Biochemist: How does an antibody grip a site where small hydrophobic patches lie among lysines and an arginine? The target is a LIM zinc-binding domain-containing protein from Spirochaetales.

Target: MKTLVCDVCKRPIQSPLKDRNYFHIEHRDLCEPCKDQLDMSLKPVMRAKHPFNYEWYQRLVMDSIEKAVSKGRF

Starting antibody Fv: VH: EVQLVQSGAEVKKPGSSVKVSCKASGGSFNDYAISWVRQAPGQGLEWMGAISLVIDLANYAQKFQGRVTITADESTSTAYMELSSLRSEDTAVYYCARGLPDGDVLEYWGQGTLVTVSS VL: NFMLTQPHSVSESPGKTVTISCTRSSGKIDGKRLQWYQQRPGSAPTTVIYEDSKRPSGVPDRFSGSIDSSSNSASLTISGLKTEDEADYYCQSSDSITDIVIFGGGTKLTVL

The two are predicted to dock like this:
Amino acid sequence: MKTLVCDVCKRPIQSPLKDRNYFHIEHRDLCEPCKDQLDMSLKPVMRAKHPFNYEWYQRLVMDSIEKAVSKGRF
Amino acid sequence: EVQLVQSGAEVKKPGSSVKVSCKASGGSFNDYAISWVRQAPGQGLEWMGAISLVIDLANYAQKFQGRVTITADESTSTAYMELSSLRSEDTAVYYCARGLPDGDVLEYWGQGTLVTVSS
Amino acid sequence: NFMLTQPHSVSESPGKTVTISCTRSSGKIDGKRLQWYQQRPGSAPTTVIYEDSKRPSGVPDRFSGSIDSSSNSASLTISGLKTEDEADYYCQSSDSITDIVIFGGGTKLTVL
């Protein structure tokens, strides 16, 4: 039996349901609270970027997640 | 009336590290990015990296990856650039500059900090 | 990444018009991510053009910026040259994916 853990905050994800209470992004799993923190932090940067570029967004997301993984929080 | 004020000139020996500060006043500290740009004597501008303050995320030029660390302290409205393993080629004026959150459009510049690396 | 290539120096007489070029080596230059900076001797750079053609408040309208998509180049045009325009001029852009910032090599403008 496999316990799913948030890669950022390290807390177990209870009764995991993909895209509802946890999110798989590339090779990382984020609980909903950590995903919400990611999304909130990126909004101002995304609003400043014109035109929108999906590759840029993916890089920004992954860089932010990897920093948060090493730090244990956003 | 945005102002960027940098720490004073430094003289360093090869192999040591330097940490330059950039204190921002005026405007909201978290709405922008702080870039670090250096200029060796008689040379052009060279971007070293930036920190996006809203997400506390640094981005570095490949040339400096592994030697430069850019950080910020929101409580003091101060950004820092630390360059390690100094060589004589690192002798330059180091500027901080404020830009958009993605690090583009460097609208406000600090006064520059001369770092001299000599034996 | 890409390079931005500028002429090393340009010169022109007071009252005349000069154009400084900036050519991008790879990727498209258009997209409103091209800036120009003026640096007078002993001073920090200041922005004279941003987003291809916009002037910050306080920059005279004799400074103008443009893009030529066919040659993948930008131009800074200074009309009515004054001796105070003698400075180094840098173009700058960024990689749209990585946000890496690139400066041109700089152009020394001499006003004789």

Structural biologist: It has to cover those patches without stranding the charges. Every structure and outcome here is computed rather than measured. Numbering is sequential along each chain, and each step starts from, and is compared with, the best design so far.

Biochemist: How does the variant with heavy-chain I55V and light-chain K32Y bind?

Structural biologist: Far more tightly, in the prediction, so both mutations carry forward. In CDR-H2, the shorter valine keeps target S41 and V45 but leaves L60. In CDR-L1, the lysine has no steady partner, whereas tyrosine rests against target P51. Light-chain R33 also trades an unfavorable approach to target K49 for a hydrogen bond to the A48 backbone, though light-chain D99 loses its salt bridge to target R59. Ring packing and less positive charge plausibly help, but neither mutation is isolated.

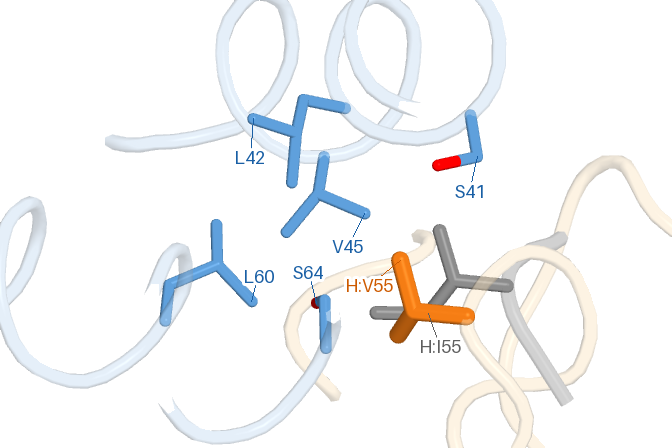
Heavy-chain I55V near target S41, V45 and L60, with the old side chain gray, the new one orange and target residues blue. Throughout, dashed lines are the polar contacts of just the one model drawn; some don't hold up in repeat predictions, and the text doesn't count them.

Biochemist: Does heavy-chain V54S gain or lose affinity?

Structural biologist: It loses a great deal of predicted affinity. This CDR-H2 valine lies against target S41 and P44. Serine exchanges that packing for a hydrogen bond to the S41 backbone, while heavy-chain D102 loses contact with target K49. In this background, the bond apparently cannot repay those losses.

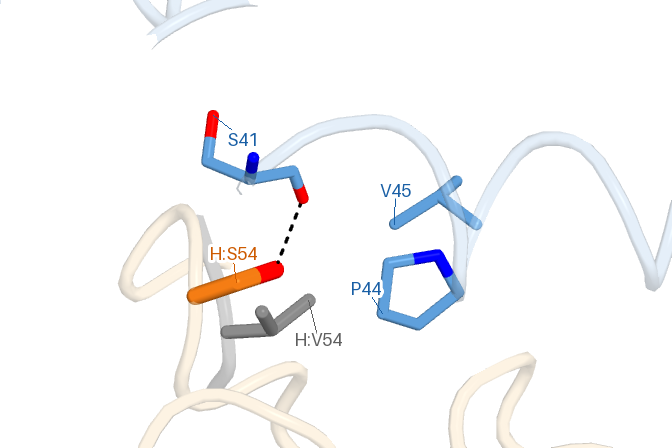
Heavy-chain V54S beside target S41, P44 and V45.

Biochemist: Would you keep light-chain G31F with D95Y?

Structural biologist: Drop them; modelled binding suffers badly. The CDR-L1 glycine only grazes target H50 and P51, as the CDR-L3 aspartate does K49. Two aromatic rings might crowd these loops, but the variant cannot be placed reliably.

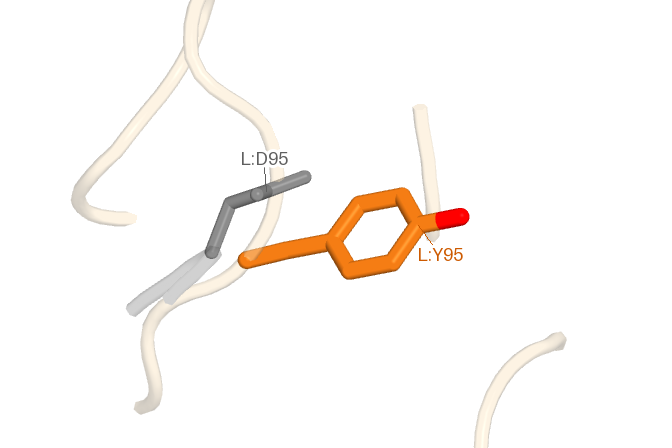
Light-chain D95Y laid onto the earlier pose, with no target residue close enough to draw.

Biochemist: Is binding better after heavy-chain L100M?

Structural biologist: No, it is predicted to be worse. Either side chain contacts target A48 from CDR-H3, but heavy-chain D102 again loses target K49. Perhaps branched leucine supports the loop better than flexible methionine.

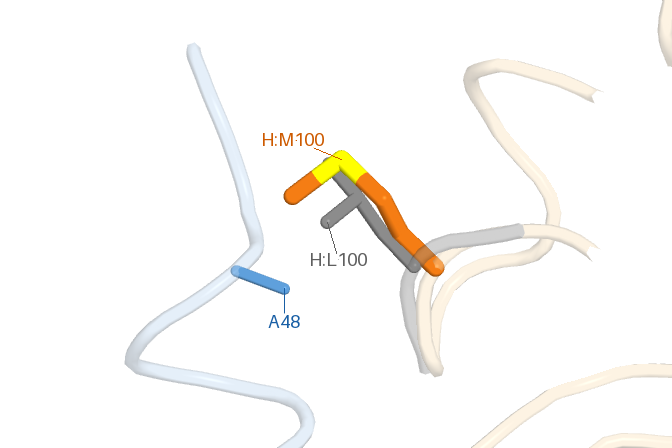
Heavy-chain L100M next to target A48.

Biochemist: How does heavy-chain V54H with light-chain I97N compare?

Structural biologist: It is expected to bind far more weakly. The valine covers target S41 and P44, and the CDR-L3 isoleucine hydrogen-bonds through its backbone to target R59. Both replacements are more polar, and histidine is bulkier, but an uncertain pose leaves the cause open.

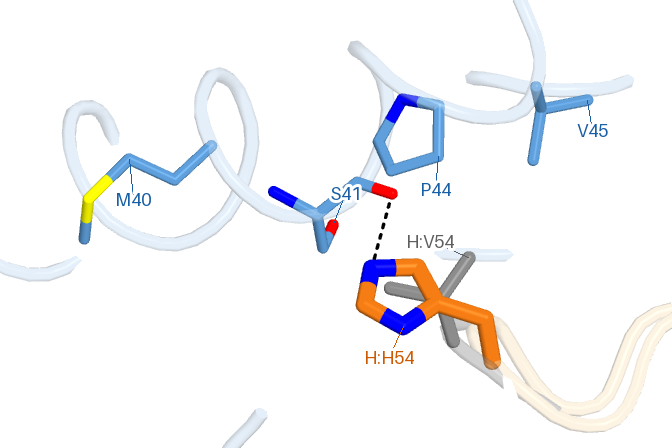
Heavy-chain V54H among target M40, S41, P44 and V45.

Biochemist: Do heavy-chain L57M and light-chain I97T raise or lower affinity?

Structural biologist: Computed affinity falls steeply. The CDR-H2 leucine lies along a target helix at D63, S64 and K67. Methionine changes that hydrophobic shape, while threonine puts a smaller, polar group near target R59. No dependable pose shows which matters.

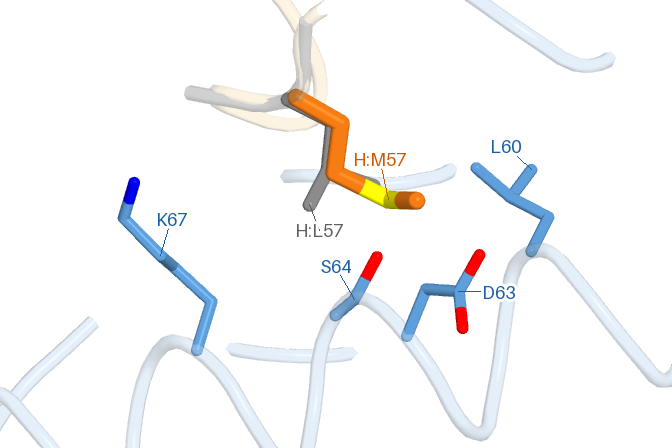
Heavy-chain L57M overlaid on the earlier pose, near target D63, S64 and K67.

Biochemist: Keep or drop heavy-chain L100R with D102K?

Structural biologist: Drop them; predicted binding is far poorer. Both original CDR-H3 residues touch target A48, and the aspartate also meets K49. The new arrangement is unresolved, but adding two positive charges and removing a negative one probably repels this basic surface.

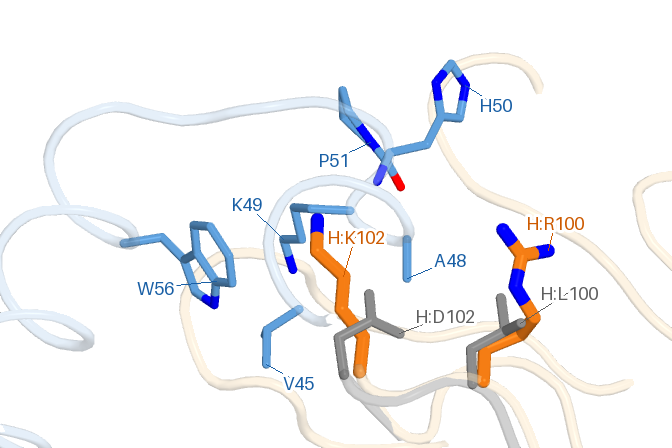
Heavy-chain L100R and D102K on the earlier pose, around target A48, K49 and H50.

Biochemist: Does binding improve with heavy-chain P101A and light-chain D95T?

Structural biologist: No, it is modelled as much worse. The proline sits against target P44, V45 and A48, whereas the aspartate merely brushes K49. Alanine could cost packing and CDR-H3 rigidity, but the pose is uncertain and the threonine may contribute.

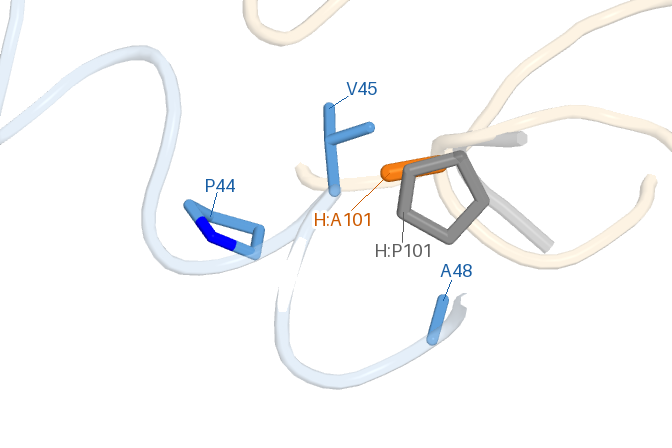
Heavy-chain P101A facing target P44, V45 and A48.

Biochemist: Describe binding with heavy-chain D56N and light-chain Y32D.

Structural biologist: Far weaker, by prediction. The original CDR-H2 aspartate forms salt bridges with target K67 and K71, and the tyrosine covers target P51. These mutations remove that charge and that ring. Either loss could matter, and no trustworthy pose emerges.

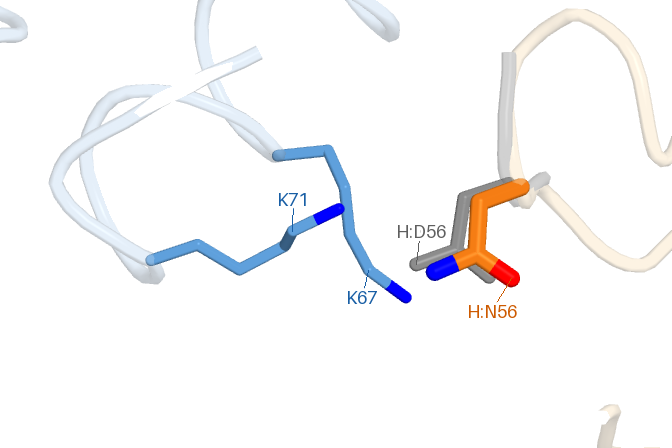
Heavy-chain D56N superimposed on the earlier pose, near target K67 and K71.

Biochemist: Does heavy-chain V55A gain affinity or lose it?

Structural biologist: It is predicted to lose heavily. Its placement is unclear, but alanine is probably too short to replace valine's packing against target S41 and V45.

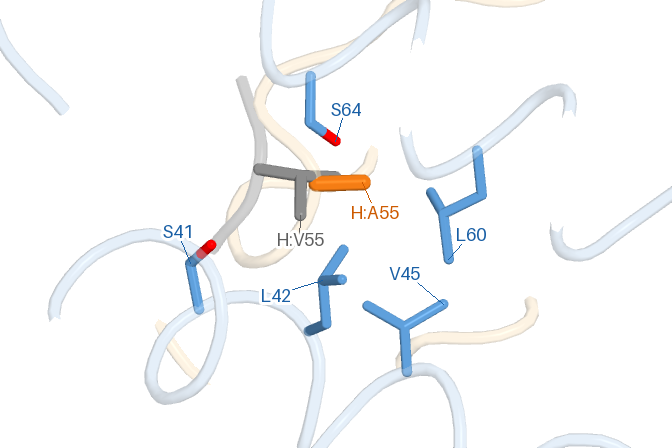
Heavy-chain V55A on the earlier pose, beside target S41, L42 and V45.

Biochemist: Would you keep heavy-chain D56N alone?

Structural biologist: Drop it; computed binding suffers greatly even with light-chain Y32 intact. Asparagine is similar in size but cannot form salt bridges with target K67 and K71. That points to charge, although the new contacts are unresolved.

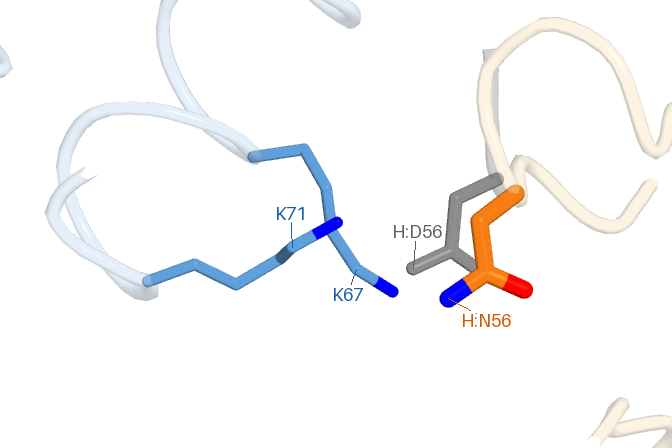
Heavy-chain D56N laid onto the earlier pose, facing target K67 and K71.

Biochemist: Is binding better with heavy-chain V55L and light-chain I97V?

Structural biologist: No, the prediction is far worse. Leucine keeps target S41 and V45 and adds L42 and L60. However, light-chain V97 loses the backbone hydrogen bond to target R59 and only skims the surface. The lost bond, the leucine's bulk or both could be responsible.

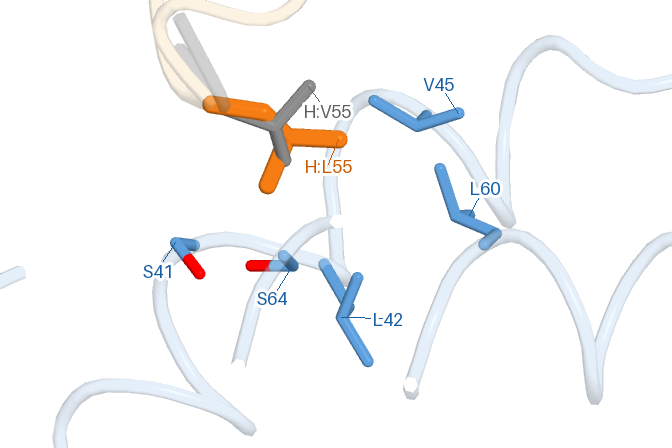
Heavy-chain V55L among target S41, L42, V45 and L60.

Biochemist: How does the light-chain I97E variant bind?

Structural biologist: Much more weakly, as modelled. Glutamate might seem suited to target R59, but the existing bond uses the binder's backbone. Isoleucine may help position that backbone, though there is no reliable pose to confirm it.

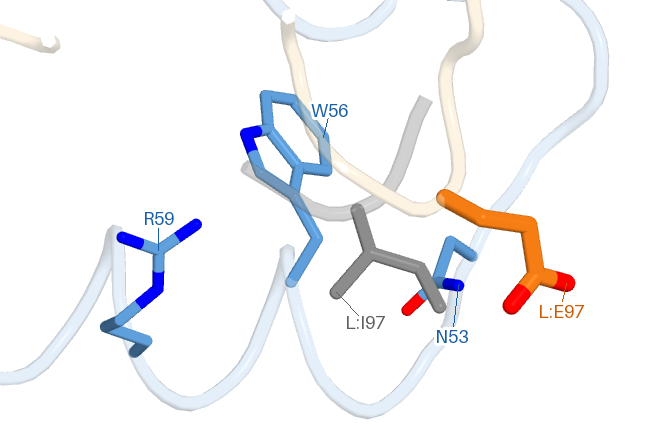
Light-chain I97E near target N53, W56 and R59.

Biochemist: Is affinity gained or lost with light-chain G31W and D95Q?

Structural biologist: The expected loss is large. The originals hardly reach the target's K49 to P51 loop, and the variant's placement is uncertain, so contacts explain little. CDR-L1 may need glycine's small size, or the aspartate may support CDR-L3.

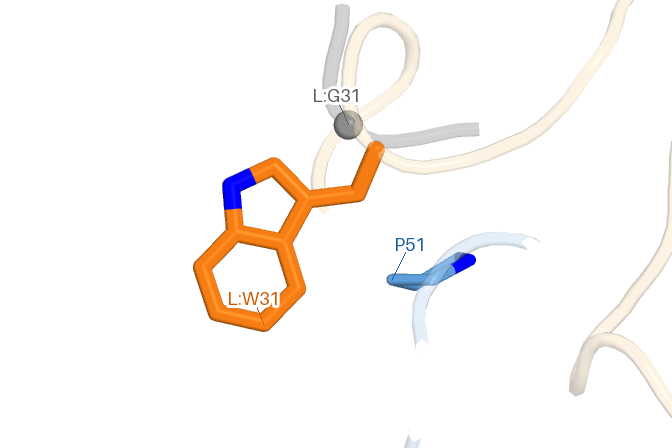
Light-chain G31W overlaid on the earlier pose, near target P51.

Biochemist: Would you keep heavy-chain S52L with light-chain S96T?

Structural biologist: Keep them; predicted binding improves, making this the best design so far. In CDR-H2, leucine only grazes target V45, as serine does. In CDR-L3, threonine retains the backbone hydrogen bond to target K49 and the P51 contact, and adds packing against K49 and H50. Meanwhile, heavy-chain P101 loses target V45 and light-chain R33 loses target H50. Threonine's extra methyl may improve the fit, but the credit belongs to the pair.

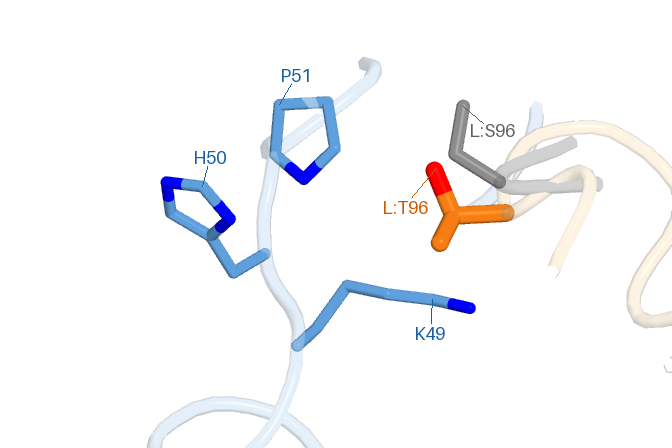
Light-chain S96T against target K49, H50 and P51.

Biochemist: Is binding better after heavy-chain L57H?

Structural biologist: No, it is computed to be far worse. Leucine contacts target D63 and K67. Histidine hydrogen-bonds to D63 and reaches L60 but leaves K67, and heavy-chain D56 loses its salt bridge to that lysine. The new bond seems poor compensation.

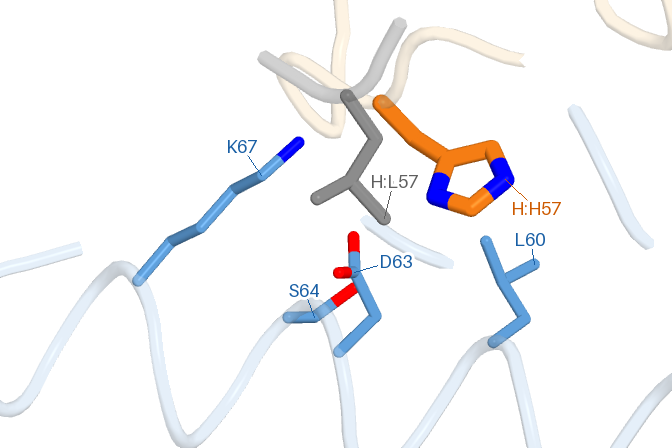
Heavy-chain L57H alongside target L60, D63 and K67.

Biochemist: How does heavy-chain V54S bind in this background?

Structural biologist: More tightly, the prediction says, so it stays. Serine again hydrogen-bonds to the target S41 backbone, but now preserves valine's P44 contact. Heavy-chain D102 keeps target K49 and heavy-chain V55 gains target L42, although some packing on target K67 and H50 goes. The hydrogen bond seems to pay when nearby packing survives.

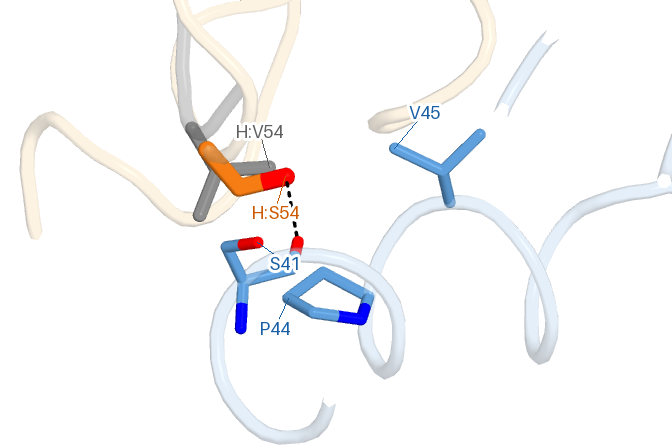
Heavy-chain V54S with target S41, P44 and V45.

Biochemist: Which design ranks highest overall?

Structural biologist: The one with heavy-chain S52L, V54S and I55V plus light-chain K32Y and S96T. It has a confidently modelled interface and is predicted to bind far better than the start.

Its sequence: VH: EVQLVQSGAEVKKPGSSVKVSCKASGGSFNDYAISWVRQAPGQGLEWMGAILLSVDLANYAQKFQGRVTITADESTSTAYMELSSLRSEDTAVYYCARGLPDGDVLEYWGQGTLVTVSS VL: NFMLTQPHSVSESPGKTVTISCTRSSGKIDGYRLQWYQQRPGSAPTTVIYEDSKRPSGVPDRFSGSIDSSSNSASLTISGLKTEDEADYYCQSSDTITDIVIFGGGTKLTVL

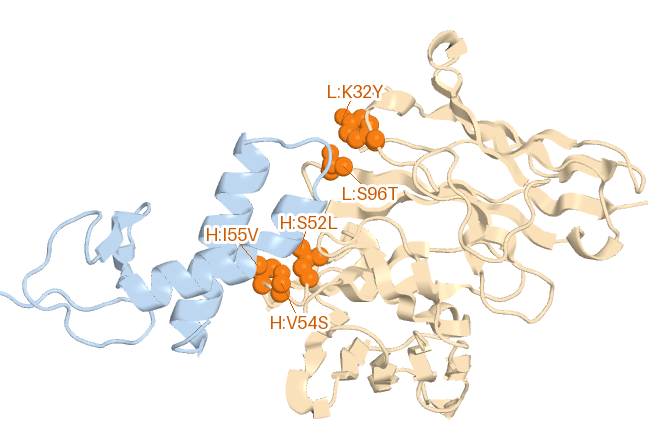
The whole final complex, with the target pale blue, the binder pale orange and side chains that differ from the start as orange spheres.

Biochemist: What does this target want from a binder?

Structural biologist: Along the target's helices, the predictions favor a negative charge at heavy-chain 56 for target K67 and K71, flanked by valine at 55 and leucine at 57 for packing. Serine suits heavy-chain 54, but only in the background containing heavy-chain L52 and light-chain T96. Heavy-chain L100, P101 and D102 are favored around target A48.

Around the target's loop, they favor an aromatic ring at light-chain 32 and threonine at light-chain 96 against target P51. Light-chain I97 offers its backbone to target R59, and acidic light-chain D99 pairs with target K49.

They disfavor neutralizing heavy-chain D56, shrinking heavy-chain V55, histidine at heavy-chain 57 and glutamate at light-chain 97. On the weaker evidence of paired mutations, they also discourage positive charge in CDR-H3 and bulky replacements at light-chain 31 and 95.